The target is SH3 domain-binding glutamic acid-rich-like protein 3 from Neopterygii.

Target sequence: MALTIYYSSVSGSREVKQQQTEIFQYLDSMKMKYKALDIAVSNDIKQEMRQKTGNPTAMPPQIFNGEVYCGDYAIFFQALEDRKADEFFKASSSKSSTAFC

Starting antibody design, heavy chain then light chain, each numbered in sequence from its first residue: VH: QVQLVQSGGEVKKPGASVKVSCKASGYFLSLPAASWVRQAPGQGLEWMGWIDTLYSKTKYAQKVQGRVSMTIDTHTSTANMELRSLRSDDTAVYYCAKLRLLKSSSGYFRHIDVWGQGTTVTVSS VL: DVVMTQSPLSLPVTLGQPASISCRSSQSLVSSDGDNLLSWFQQRPGQSPRRLIYKASERASGVPDRFSGSGSGTDFTLKISRVEAEDVGVYYCMQYLQSSSTFGGGTKVEIK

Computed backbone of the complex, before any changes:
């Protein structure tokens, strides 16, 4: 598992800041290893995030496992509600096109 | 387990406004989306609208369009519904309800998961 | 708006016997993914509603297996295989295919 979280340290939105905190707190509480990339550090990091999601207007946070796109906060939240966090982060637990990661 | 706790009952005069609050509690979950449903005395359930902060969308029922405002403070996990220009036929129990999102190929559908205990609003002169 | 019609309006039942409640929609509730976007709620006397069924046939967590949902398109049924005293209340269907959700008028289940 090679988790990467794109986030923004300078988000102007309280909602985005809270979403990012919830993701990091979850990963930390589960003792999951991850890399955090701050899009505010460079425009190259932001463009990398947008290219990898395939969405030119994508906003942080965005969650990846290696090169596989796991989802944004909404999909992460839904996965937790469904008790399918493992499927969300592993990217390979389901074969359905509607599955997480 | 998510629980929704609503503010206390209110008595209002016609023409006034009412604001009903709904606080969610649950260790790992916030309240990103909520629906409001009301029930007049002895009547069935009437959907009033929903708000979704995940995709910044709001939808109101036509009957209350223009008189209702719905907000969510995600920091406190509190949904608020304000109904303005109250009439006697707005007398009802007002429920908040937590939404779950169902992803589909054409977008998202929103269905009700958990209900609050209800808030009685009485509008009388 | 999608009109939801429930029948019967009142359903007196004998304890231990089955009960069946109908819900019809003015339009198909089938999504592009083939899901039937209909929920059933139970409201016991003096209580707030609780969810029983979603996607027409999926039982919500903690709902006894004597409750089952079936149907597709425009015709839906909620069944209680053996009615218990705690099942008294009003049952509502709700469509969530359209962003403007609508409820059925309700079916009151009561013990004879």
């Amino acid at each position: 598992m090679a988790l990467t979280i794109y986030y923004s340290s300078v988000s102007g939105s309280r909602e985005v800041k809270q979403q990012q905190t919830e993701i990091f707190q979850y990963l930390d509480s589960m003792k999951m290893k991850y890399k955090a990339l701050d899009i505010a550090v460079s425009n190259d990091i932001k463009q990398e995030m947008r290219q990898k999601t395939g969405n030119p207007t994508a906003m942080p946070p965005q969650i990846f496992n290696g090169e596989v796109y796991c989802g944004d906060y909404a999909i992460f939240f839904q996965a937790l509600e469904d008790r399918k966090a493992d499927e969300f982060f592993k990217a390979s637990s389901s074969k359905s096109s509607t599955a997480f990661c | 387990q998510v629980q929704l706790v609503q503010s206390g009952g209110e008595v209002k005069k016609p023409g006034a406004s009412v604001k009903v609050s709904c606080k969610a509690s649950g260790y790992f979950l916030s309240l990103p989306a909520a629906s409001w449903v009301r029930q007049a005395p002895g009547q069935g359930l009437e959907w009033m609208g929903w708000i979704d902060t995940l995709y910044s969308k709001t939808k109101y029922a036509q009957k209350v369009q223009g008189r209702v405002s719905m907000t969510i403070d995600t920091h406190t996990s509190t949904a608020n519904m304000e109904l303005r220009s109250l009439r006697s036929d707005d007398t009802a129990v007002y429920y908040c309800a937590k939404l779950r999102l169902l992803k589909s190929s054409s977008g998202y559908f929103r269905h009700i998961d958990v209900w609050g205990q209800g808030t009685t609003v009485t509008v009388s002169s | 708006d999608v009109v939801m019609t429930q029948s019967p309006l009142s359903l007196p039942v004998t304890l231990g016997q089955p009960a069946s409640i109908s819900c019809r929609s003015s339009q198909s509730l089938v999504s592009s993914d083939g899901d039937n976007l209909l929920s059933w709620f139970q409201q016991r006397p003096g209580q707030s509603p609780r969810r029983l069924i979603y996607k027409a046939s999926e039982r919500a967590s903690g709902v006894p297996d004597r409750f089952s949902g079936s149907g597709s398109g425009t015709d839906f049924t909620l069944k209680i295989s053996r009615v218990e005293a705690e099942d008294v209340g009003v049952y509502y269907c709700m469509q969530y295919l359209q962003s403007s959700s609508t409820f059925g008028g309700g079916t009151k289940v009561e013990i004879k």

Every structure and every outcome below is computed; nothing here has been measured in an experiment.

## Step 1: heavy-chain Ser30

What happens when heavy-chain Ser30, in CDR-H1, goes from Ser30 to Met?

The variant is expected to bind about as well as the starting design, so the mutation is not carried forward. Ser30 has only loose contact with the target's Glu22, Tyr73 and Phe77, and the model does not place Met30 reliably. With so little contact to begin with, there is probably little to lose here.

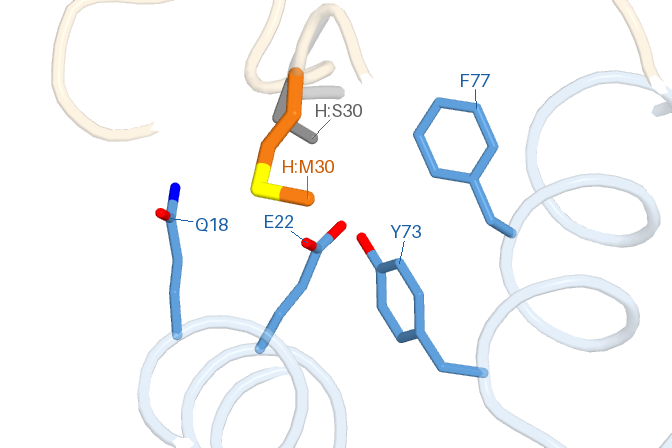
Heavy-chain Ser30 to Met, with the old side chain in gray, the new one in orange and the target's Gln18, Glu22, Tyr73 and Phe77 in blue. These views use one predicted model apiece and draw its polar contacts as dashes; the description keeps to bonds found in a majority of the models.

## Step 2: heavy-chain Lys98 and Tyr108

Two CDR-H3 mutations arrive together: heavy-chain Lys98 to Arg and Tyr108 to Arg. How does the pair fare?

It is a poorer predicted binder, and the starting design stays in place. Lys98 forms a salt bridge with the target's Glu81, while Tyr108 lies loosely near the target's Ile75. Neither new arginine is placed with confidence. Arg98 keeps the positive charge, but Arg108 puts a charge near a nonpolar residue, which may be the harder change to absorb. The pair cannot settle that.

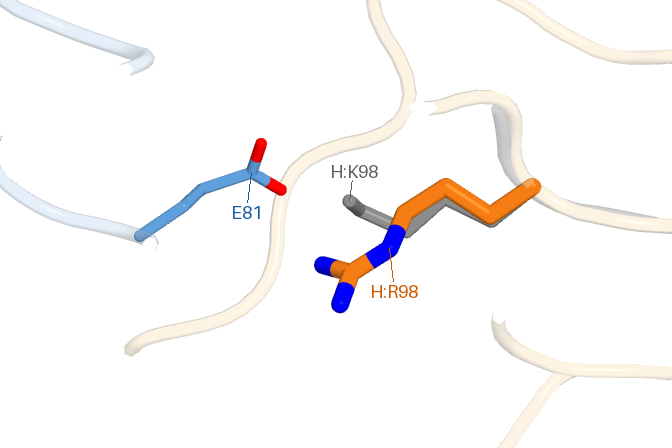
Heavy-chain Lys98 to Arg, laid onto the earlier design's pose, with the target's Glu81.

## Step 3: heavy-chain Lys57 and Arg110

Suppose heavy-chain Lys57 to Ala, in CDR-H2, is combined with Arg110 to Tyr, in CDR-H3. Is the result stronger, weaker or unchanged?

Weaker, by prediction, and neither mutation is kept. Lys57 and Arg110 have no steady contact with the target beforehand, and their replacements are not placed reliably. The contacts do not explain this result.

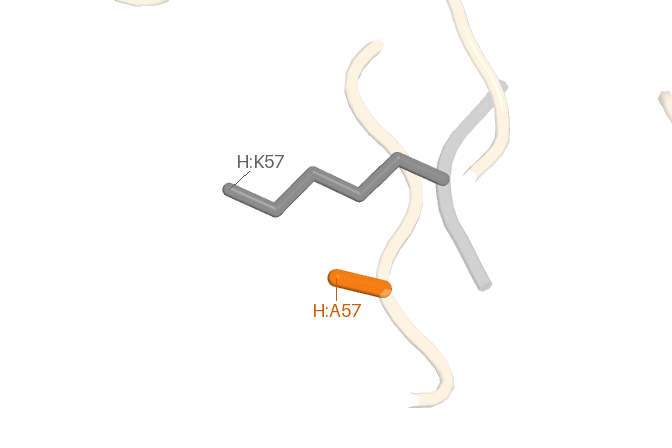
Heavy-chain Lys57 to Ala; no target residue is close enough to be drawn.

## Step 4: heavy-chain Leu54

What does the mutation Leu54 to Trp do in heavy-chain CDR-H2?

This variant is expected to be a far stronger binder, and it becomes the working design. Leu54 packs against the target's Tyr73 and Ala74; Trp54 keeps both contacts and adds the target's Phe77. A larger aromatic side chain probably suits this nonpolar, partly aromatic surface. The pose also shifts: heavy-chain Arg100, Leu101 and Lys103 gain packing on the target's Gln78, Ile75 and Tyr69 respectively, while packing by Pro32, Tyr55 and His75 is lost.

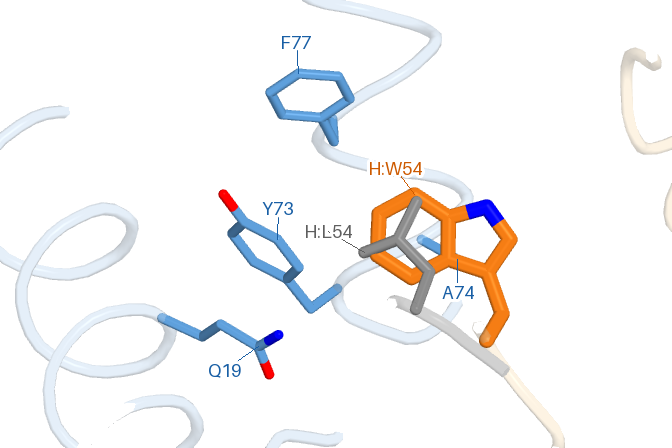
Heavy-chain Leu54 to Trp, with the target's Gln19, Tyr73, Ala74 and Phe77.

## Step 5: heavy-chain Arg100 and Tyr108

In CDR-H3, heavy-chain Arg100 to Gln is paired with Tyr108 to Arg. What becomes of predicted binding?

It falls far below that of the working design, which stays unchanged. Arg100 forms salt bridges with the target's Glu81 and Asp82 and packs on Gln78. Tyr108 hydrogen-bonds to the target's Asp72 and packs on Ile75. Neither replacement has a reliable placement. Gln100 lacks the positive charge that faces two acids, a likely part of the loss, though the two mutations are not separated here.

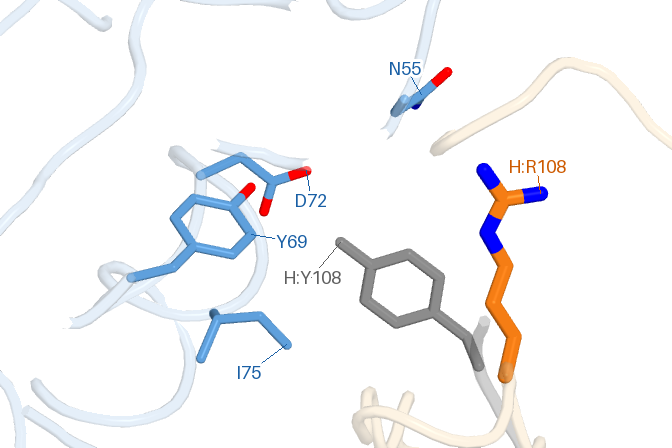
Heavy-chain Tyr108 to Arg, laid onto the earlier design's pose, with the target's Asn55, Tyr69, Asp72 and Ile75.

## Step 6: heavy-chain Leu101

Can heavy-chain Leu101, also in CDR-H3, become Arg?

The prediction says no: this is expected to be a far weaker binder, and Leu101 remains. Its side chain packs on the target's Ile75, and its backbone hydrogen-bonds to the target's Gln78. Arg101 is not placed confidently. A charged side chain is probably a poor replacement for a nonpolar one beside isoleucine.

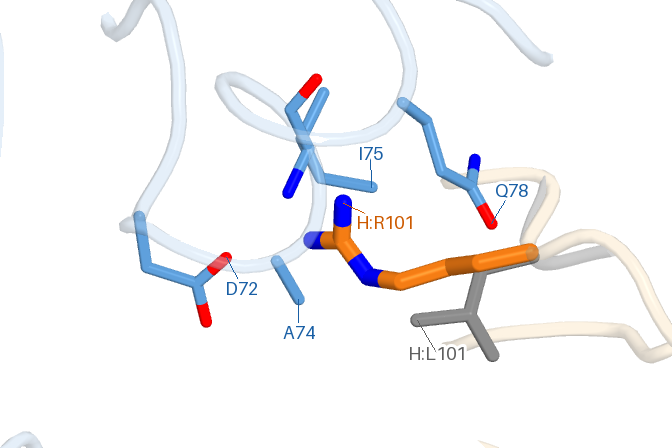
Heavy-chain Leu101 to Arg, laid onto the earlier design's pose, with the target's Asp72, Ala74, Ile75 and Gln78.

## Step 7: light-chain Asp33

Turning to the light chain, what follows from Asp33 to Gly in CDR-L1?

Almost nothing: the variant is expected to bind about as well as the working design, which is retained. Asp33 packs on the target's Ser97, and Gly33 has no steady contact. Meanwhile the pose shifts, and heavy-chain Tyr108 gains hydrogen bonds to the target's Tyr69 and to the backbone of Asp72, along with packing on Asp72. Those gains may offset the lost contact.

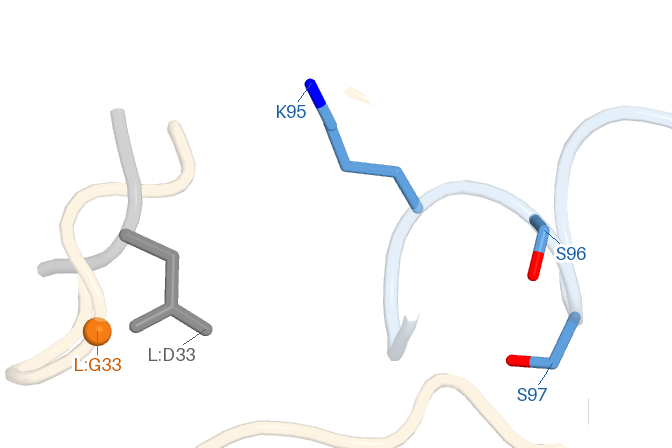
Light-chain Asp33 to Gly, with the target's Lys95, Ser96 and Ser97.

## Step 8: heavy-chain Trp54 and Leu101

Now heavy-chain Trp54 to Leu, in CDR-H2, is joined by Leu101 to His, in CDR-H3. Where does that leave the design?

As a far poorer predicted binder, so both mutations are dropped. Leu54 still packs on the target's Tyr73 and Ala74 but no longer reaches Phe77. His101 is left with only a loose contact to the target's Gln78, without the earlier backbone hydrogen bond or the packing on Ile75. Losing nonpolar contact at both positions plausibly contributes, in unknown shares.

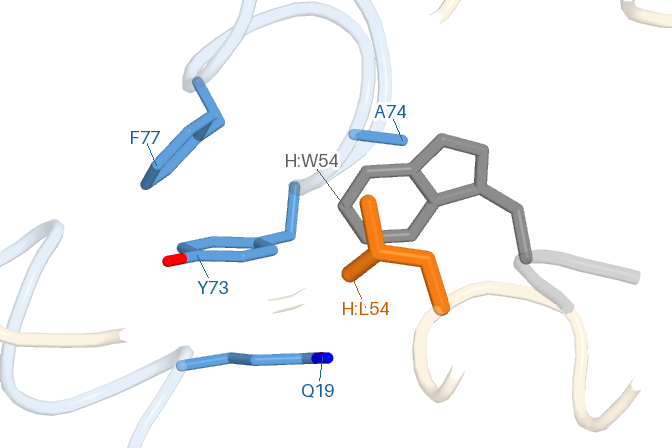
Heavy-chain Trp54 to Leu, with the target's Gln19, Tyr73, Ala74 and Phe77.

## Step 9: heavy-chain Leu101

What if Leu101 to His, in heavy-chain CDR-H3, is the only mutation?

On its own it still gives a weaker expected binder, and the working design stands. His101 keeps the backbone hydrogen bond to the target's Gln78 but loses the packing on Ile75. Histidine is more polar than leucine, which probably makes it a poorer partner for this nonpolar neighbor.

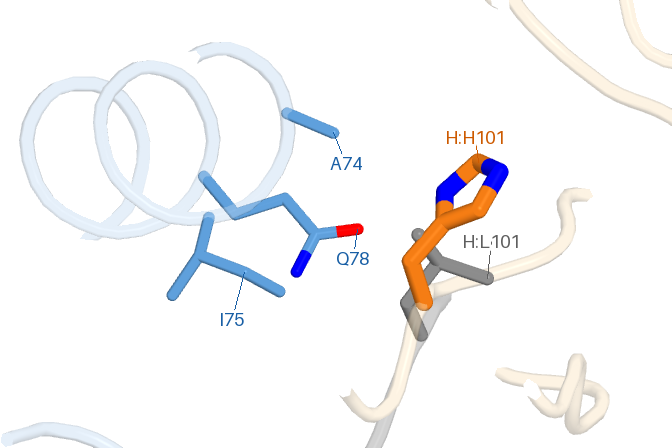
Heavy-chain Leu101 to His, with the target's Ala74, Ile75 and Gln78.

## Step 10: heavy-chain Trp54 and Arg100

How does the design respond to heavy-chain Trp54 to Leu, in CDR-H2, together with Arg100 to Ser, in CDR-H3?

Predicted binding is far weaker, and neither mutation is carried forward. Trp54 packs on the target's Tyr73, Ala74 and Phe77, and Arg100 pairs with Glu81 and Asp82 while packing on Gln78. Neither new side chain is placed reliably. Ser100 is short and uncharged, so it cannot replace those salt bridges, but the pair does not show how much each mutation costs.

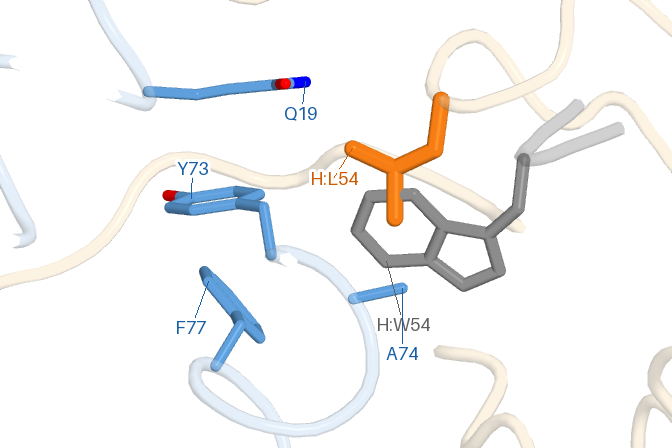
Heavy-chain Trp54 to Leu, with the target's Gln19, Tyr73, Ala74 and Phe77.

## Step 11: heavy-chain Ser30 and Leu102

Does it matter if heavy-chain Ser30 to Ala, in CDR-H1, comes with Leu102 to Met, in CDR-H3?

Not noticeably: the pair is expected to match the working design, which is kept. Ala30 packs on the target's Phe77 just as Ser30 does. Leu102 has a loose contact with the target's Ser97, and Met102 has no steady one. In the shifted pose, heavy-chain Leu101 also loses its packing on Ile75 without a predicted penalty, so that contact alone does not decide the outcome.

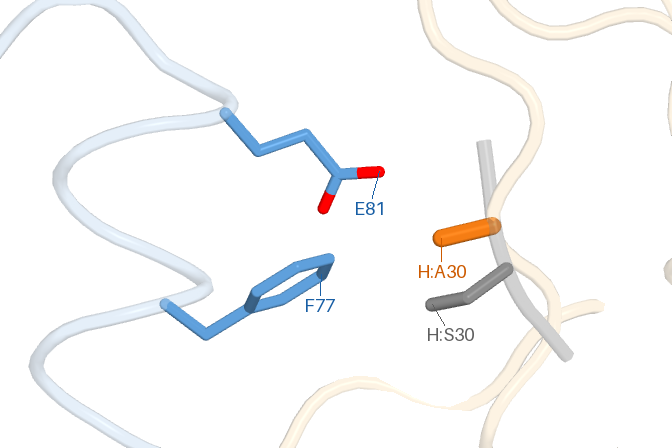
Heavy-chain Ser30 to Ala, with the target's Phe77 and Glu81.

## Step 12: heavy-chain Phe28 and light-chain Asp35

One mutation falls on each chain: heavy-chain Phe28 to Leu, in CDR-H1, and light-chain Asp35 to Glu, in CDR-L1. What is the combined effect?

The two together leave predicted binding about level, and the working design does not change. Both Phe28 and Leu28 sit loosely near the target's Glu81. Light-chain Asp35 gives up a hydrogen bond to the target's Ser97, and Glu35 only approaches Lys95 and Thr98. Elsewhere, heavy-chain Pro32 gains packing on the target's Phe77 while Leu101 loses it on Ile75, a mixed exchange that fits a level result.

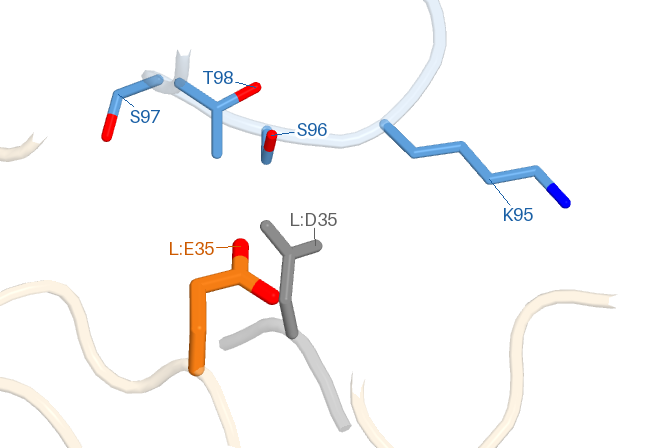
Light-chain Asp35 to Glu, with the target's Lys95, Ser96, Ser97 and Thr98.

## Step 13: heavy-chain Phe28 and Tyr55

Heavy-chain Phe28 to Leu returns, this time with Tyr55 to Asn in CDR-H2. Does the new partner change the picture?

It does: this is a far poorer predicted binder, and both mutations are set aside. Leu28 packs on the target's Phe77 and Glu81, yet Tyr55 loses its hydrogen bond to the target's Asp72, and Asn55 makes no steady contact. Since Phe28 to Leu is tolerated in the previous step, suspicion falls on the much smaller Asn55, though no variant tests it alone.

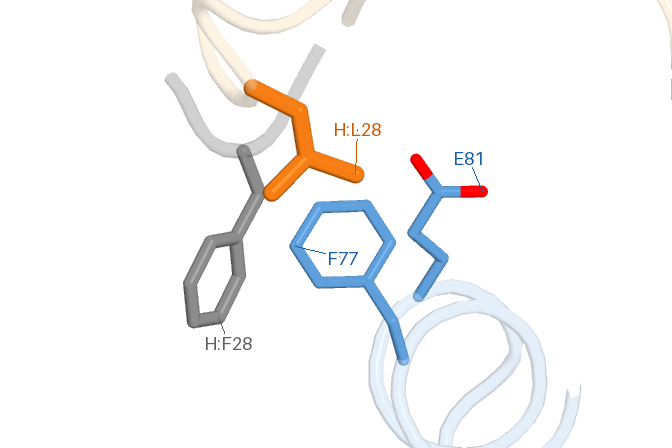
Heavy-chain Phe28 to Leu, with the target's Phe77 and Glu81.

## Step 14: heavy-chain Phe28 and Pro32

Within CDR-H1, heavy-chain Phe28 to Ile is combined with Pro32 to Arg. Which way does the prediction move?

Upward: the variant is expected to be a stronger binder and becomes the new working design. Ile28 stays loosely near the target's Glu81, as Phe28 does. Pro32 has no steady contact, whereas Arg32 packs on the target's Phe77. Neighboring Leu29 now packs on Phe77 and Leu80, and its backbone hydrogen-bonds to Glu81. These gains probably outweigh the loss of Arg100's salt bridge to Glu81 and Leu101's packing on Ile75. Credit belongs to the pair.

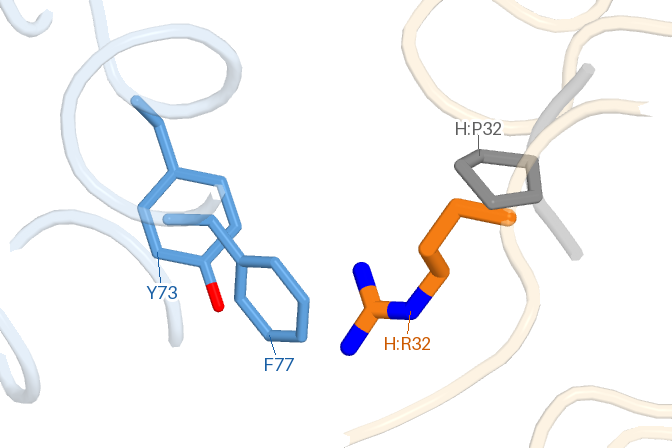
Heavy-chain Pro32 to Arg, with the target's Tyr73 and Phe77.

## Step 15: heavy-chain Arg100

With nothing else altered, what does heavy-chain Arg100 to Gln do in CDR-H3?

It yields a far weaker expected binder, so Arg100 stays. Arg100 has a salt bridge with the target's Asp82; Gln100 hydrogen-bonds to the same residue, in a different overall pose. A neutral side chain probably cannot make up for the lost charge pairing.

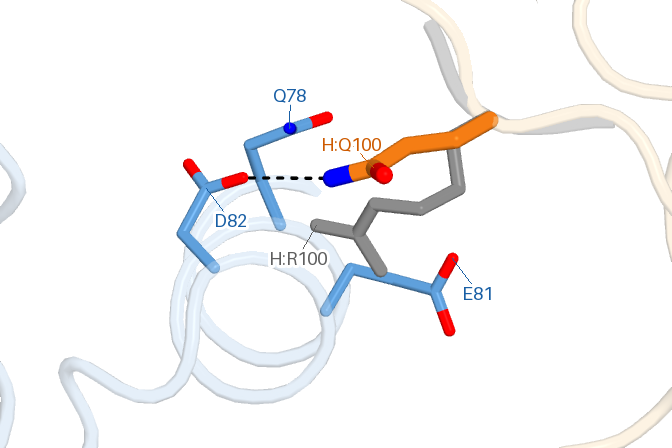
Heavy-chain Arg100 to Gln, with the old binder laid onto the new pose and the target's Gln78, Glu81 and Asp82.

## Step 16: heavy-chain Leu101 and Lys103

Heavy-chain Leu101 to Arg and Lys103 to Tyr are made together in CDR-H3. Can the working design take both?

The pair is a poorer predicted binder, and neither mutation is kept. Arg101 retains the backbone hydrogen bond to the target's Gln78. Lys103 packs on the target's Tyr69, Gly71 and Ile75, but Tyr103 packs on Gln78 instead, and the pose is different. The lost Lys103 packing may contribute, but the effects cannot be separated.

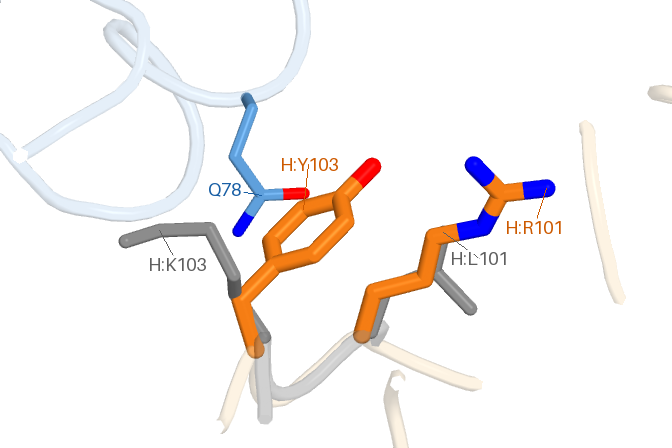
Heavy-chain Leu101 to Arg and Lys103 to Tyr, with the old binder laid onto the new pose and the target's Gln78.

## Step 17: heavy-chain Tyr27 and light-chain Ser101

What comes of heavy-chain Tyr27 to Arg, in CDR-H1, alongside light-chain Ser101 to Thr, in CDR-L3?

A better predicted binder, which becomes the working design. Tyr27 hydrogen-bonds to the target's Arg83 and packs on it. Arg27 keeps the packing and hydrogen-bonds to the backbone of Asp82, although its charge sits near the like charge of Arg83. The new hydrogen bond may outweigh that repulsion. Light-chain residue 101 has no steady contact before or after, so the contacts point toward position 27 without proving it.

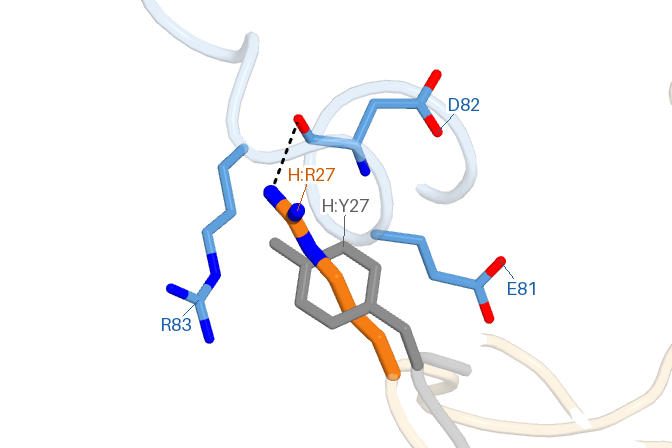
Heavy-chain Tyr27 to Arg, with the target's Glu81, Asp82 and Arg83.

## Step 18: heavy-chain Ile28 and Leu29

Finally, heavy-chain Ile28 to His and Leu29 to Arg are tried together in CDR-H1. Do they shift the balance?

No clear shift is predicted, and the working design is retained. His28 remains loosely placed, near the target's Glu81 and Arg83. Arg29 forms salt bridges with the target's Glu81 and Asp82, but Leu29's packing on Phe77 and backbone hydrogen bond to Glu81 disappear. Arg27 also loses its contacts with Asp82 and Arg83, while Lys103 gains a hydrogen bond to the backbone of Tyr69. Gains and losses appear to cancel.

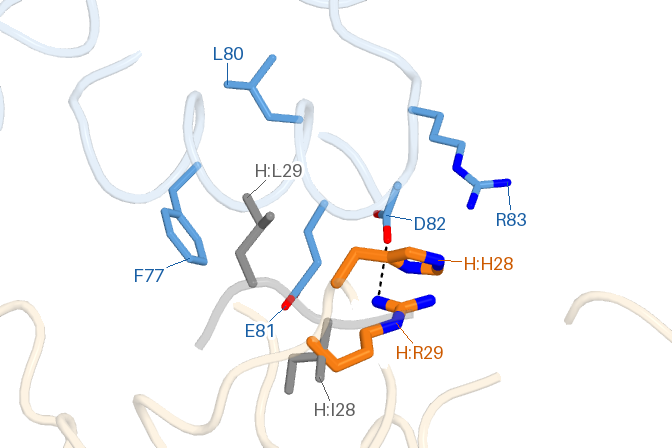
Heavy-chain Ile28 to His and Leu29 to Arg, with the target's Phe77, Leu80, Glu81, Asp82 and Arg83.

## The best design

The overall best is the working design from Step 17. It carries heavy-chain Tyr27 to Arg, Phe28 to Ile, Pro32 to Arg and Leu54 to Trp, plus light-chain Ser101 to Thr. It is expected to be a far stronger binder than the starting design, and its modelled interface is held with moderate confidence.

Final design, heavy chain then light chain: VH: QVQLVQSGGEVKKPGASVKVSCKASGRILSLRAASWVRQAPGQGLEWMGWIDTWYSKTKYAQKVQGRVSMTIDTHTSTANMELRSLRSDDTAVYYCAKLRLLKSSSGYFRHIDVWGQGTTVTVSS VL: DVVMTQSPLSLPVTLGQPASISCRSSQSLVSSDGDNLLSWFQQRPGQSPRRLIYKASERASGVPDRFSGSGSGTDFTLKISRVEAEDVGVYYCMQYLQSSTTFGGGTKVEIK

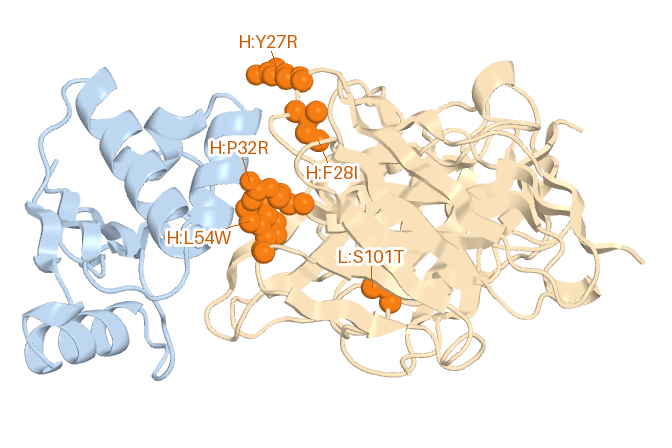
The whole final complex, with the target in pale blue, the binder in pale orange and the side chains that differ from the start as orange spheres.

## What this target wants from a binder

The predictions favor a heavy chain that does most of the work. Position 54 wants a large aromatic side chain: Trp over Leu is the clearest single gain, set against the target's Tyr73, Ala74 and Phe77. Position 100 wants the positive charge of Arg, facing the target's Asp82 and sometimes Glu81; Gln alone is far weaker, and Ser fares badly in combination. Position 101 favors nonpolar Leu over His or Arg, even though its packing on the target's Ile75 comes and goes.

Other preferences are less certain. Arg32 and Arg27 appear in improved designs, but each arrives with another mutation. Tyr55 and Tyr108, both near the target's Asp72, look worth keeping, as does Lys103, though their replacements are tested only in combination. Heavy-chain positions 28 and 30 seem tolerant, and so do light-chain positions 33 and 35.

What the predictions advise against is removing the charge at 100, placing a polar or charged side chain at 101, or shrinking the aromatic at 54.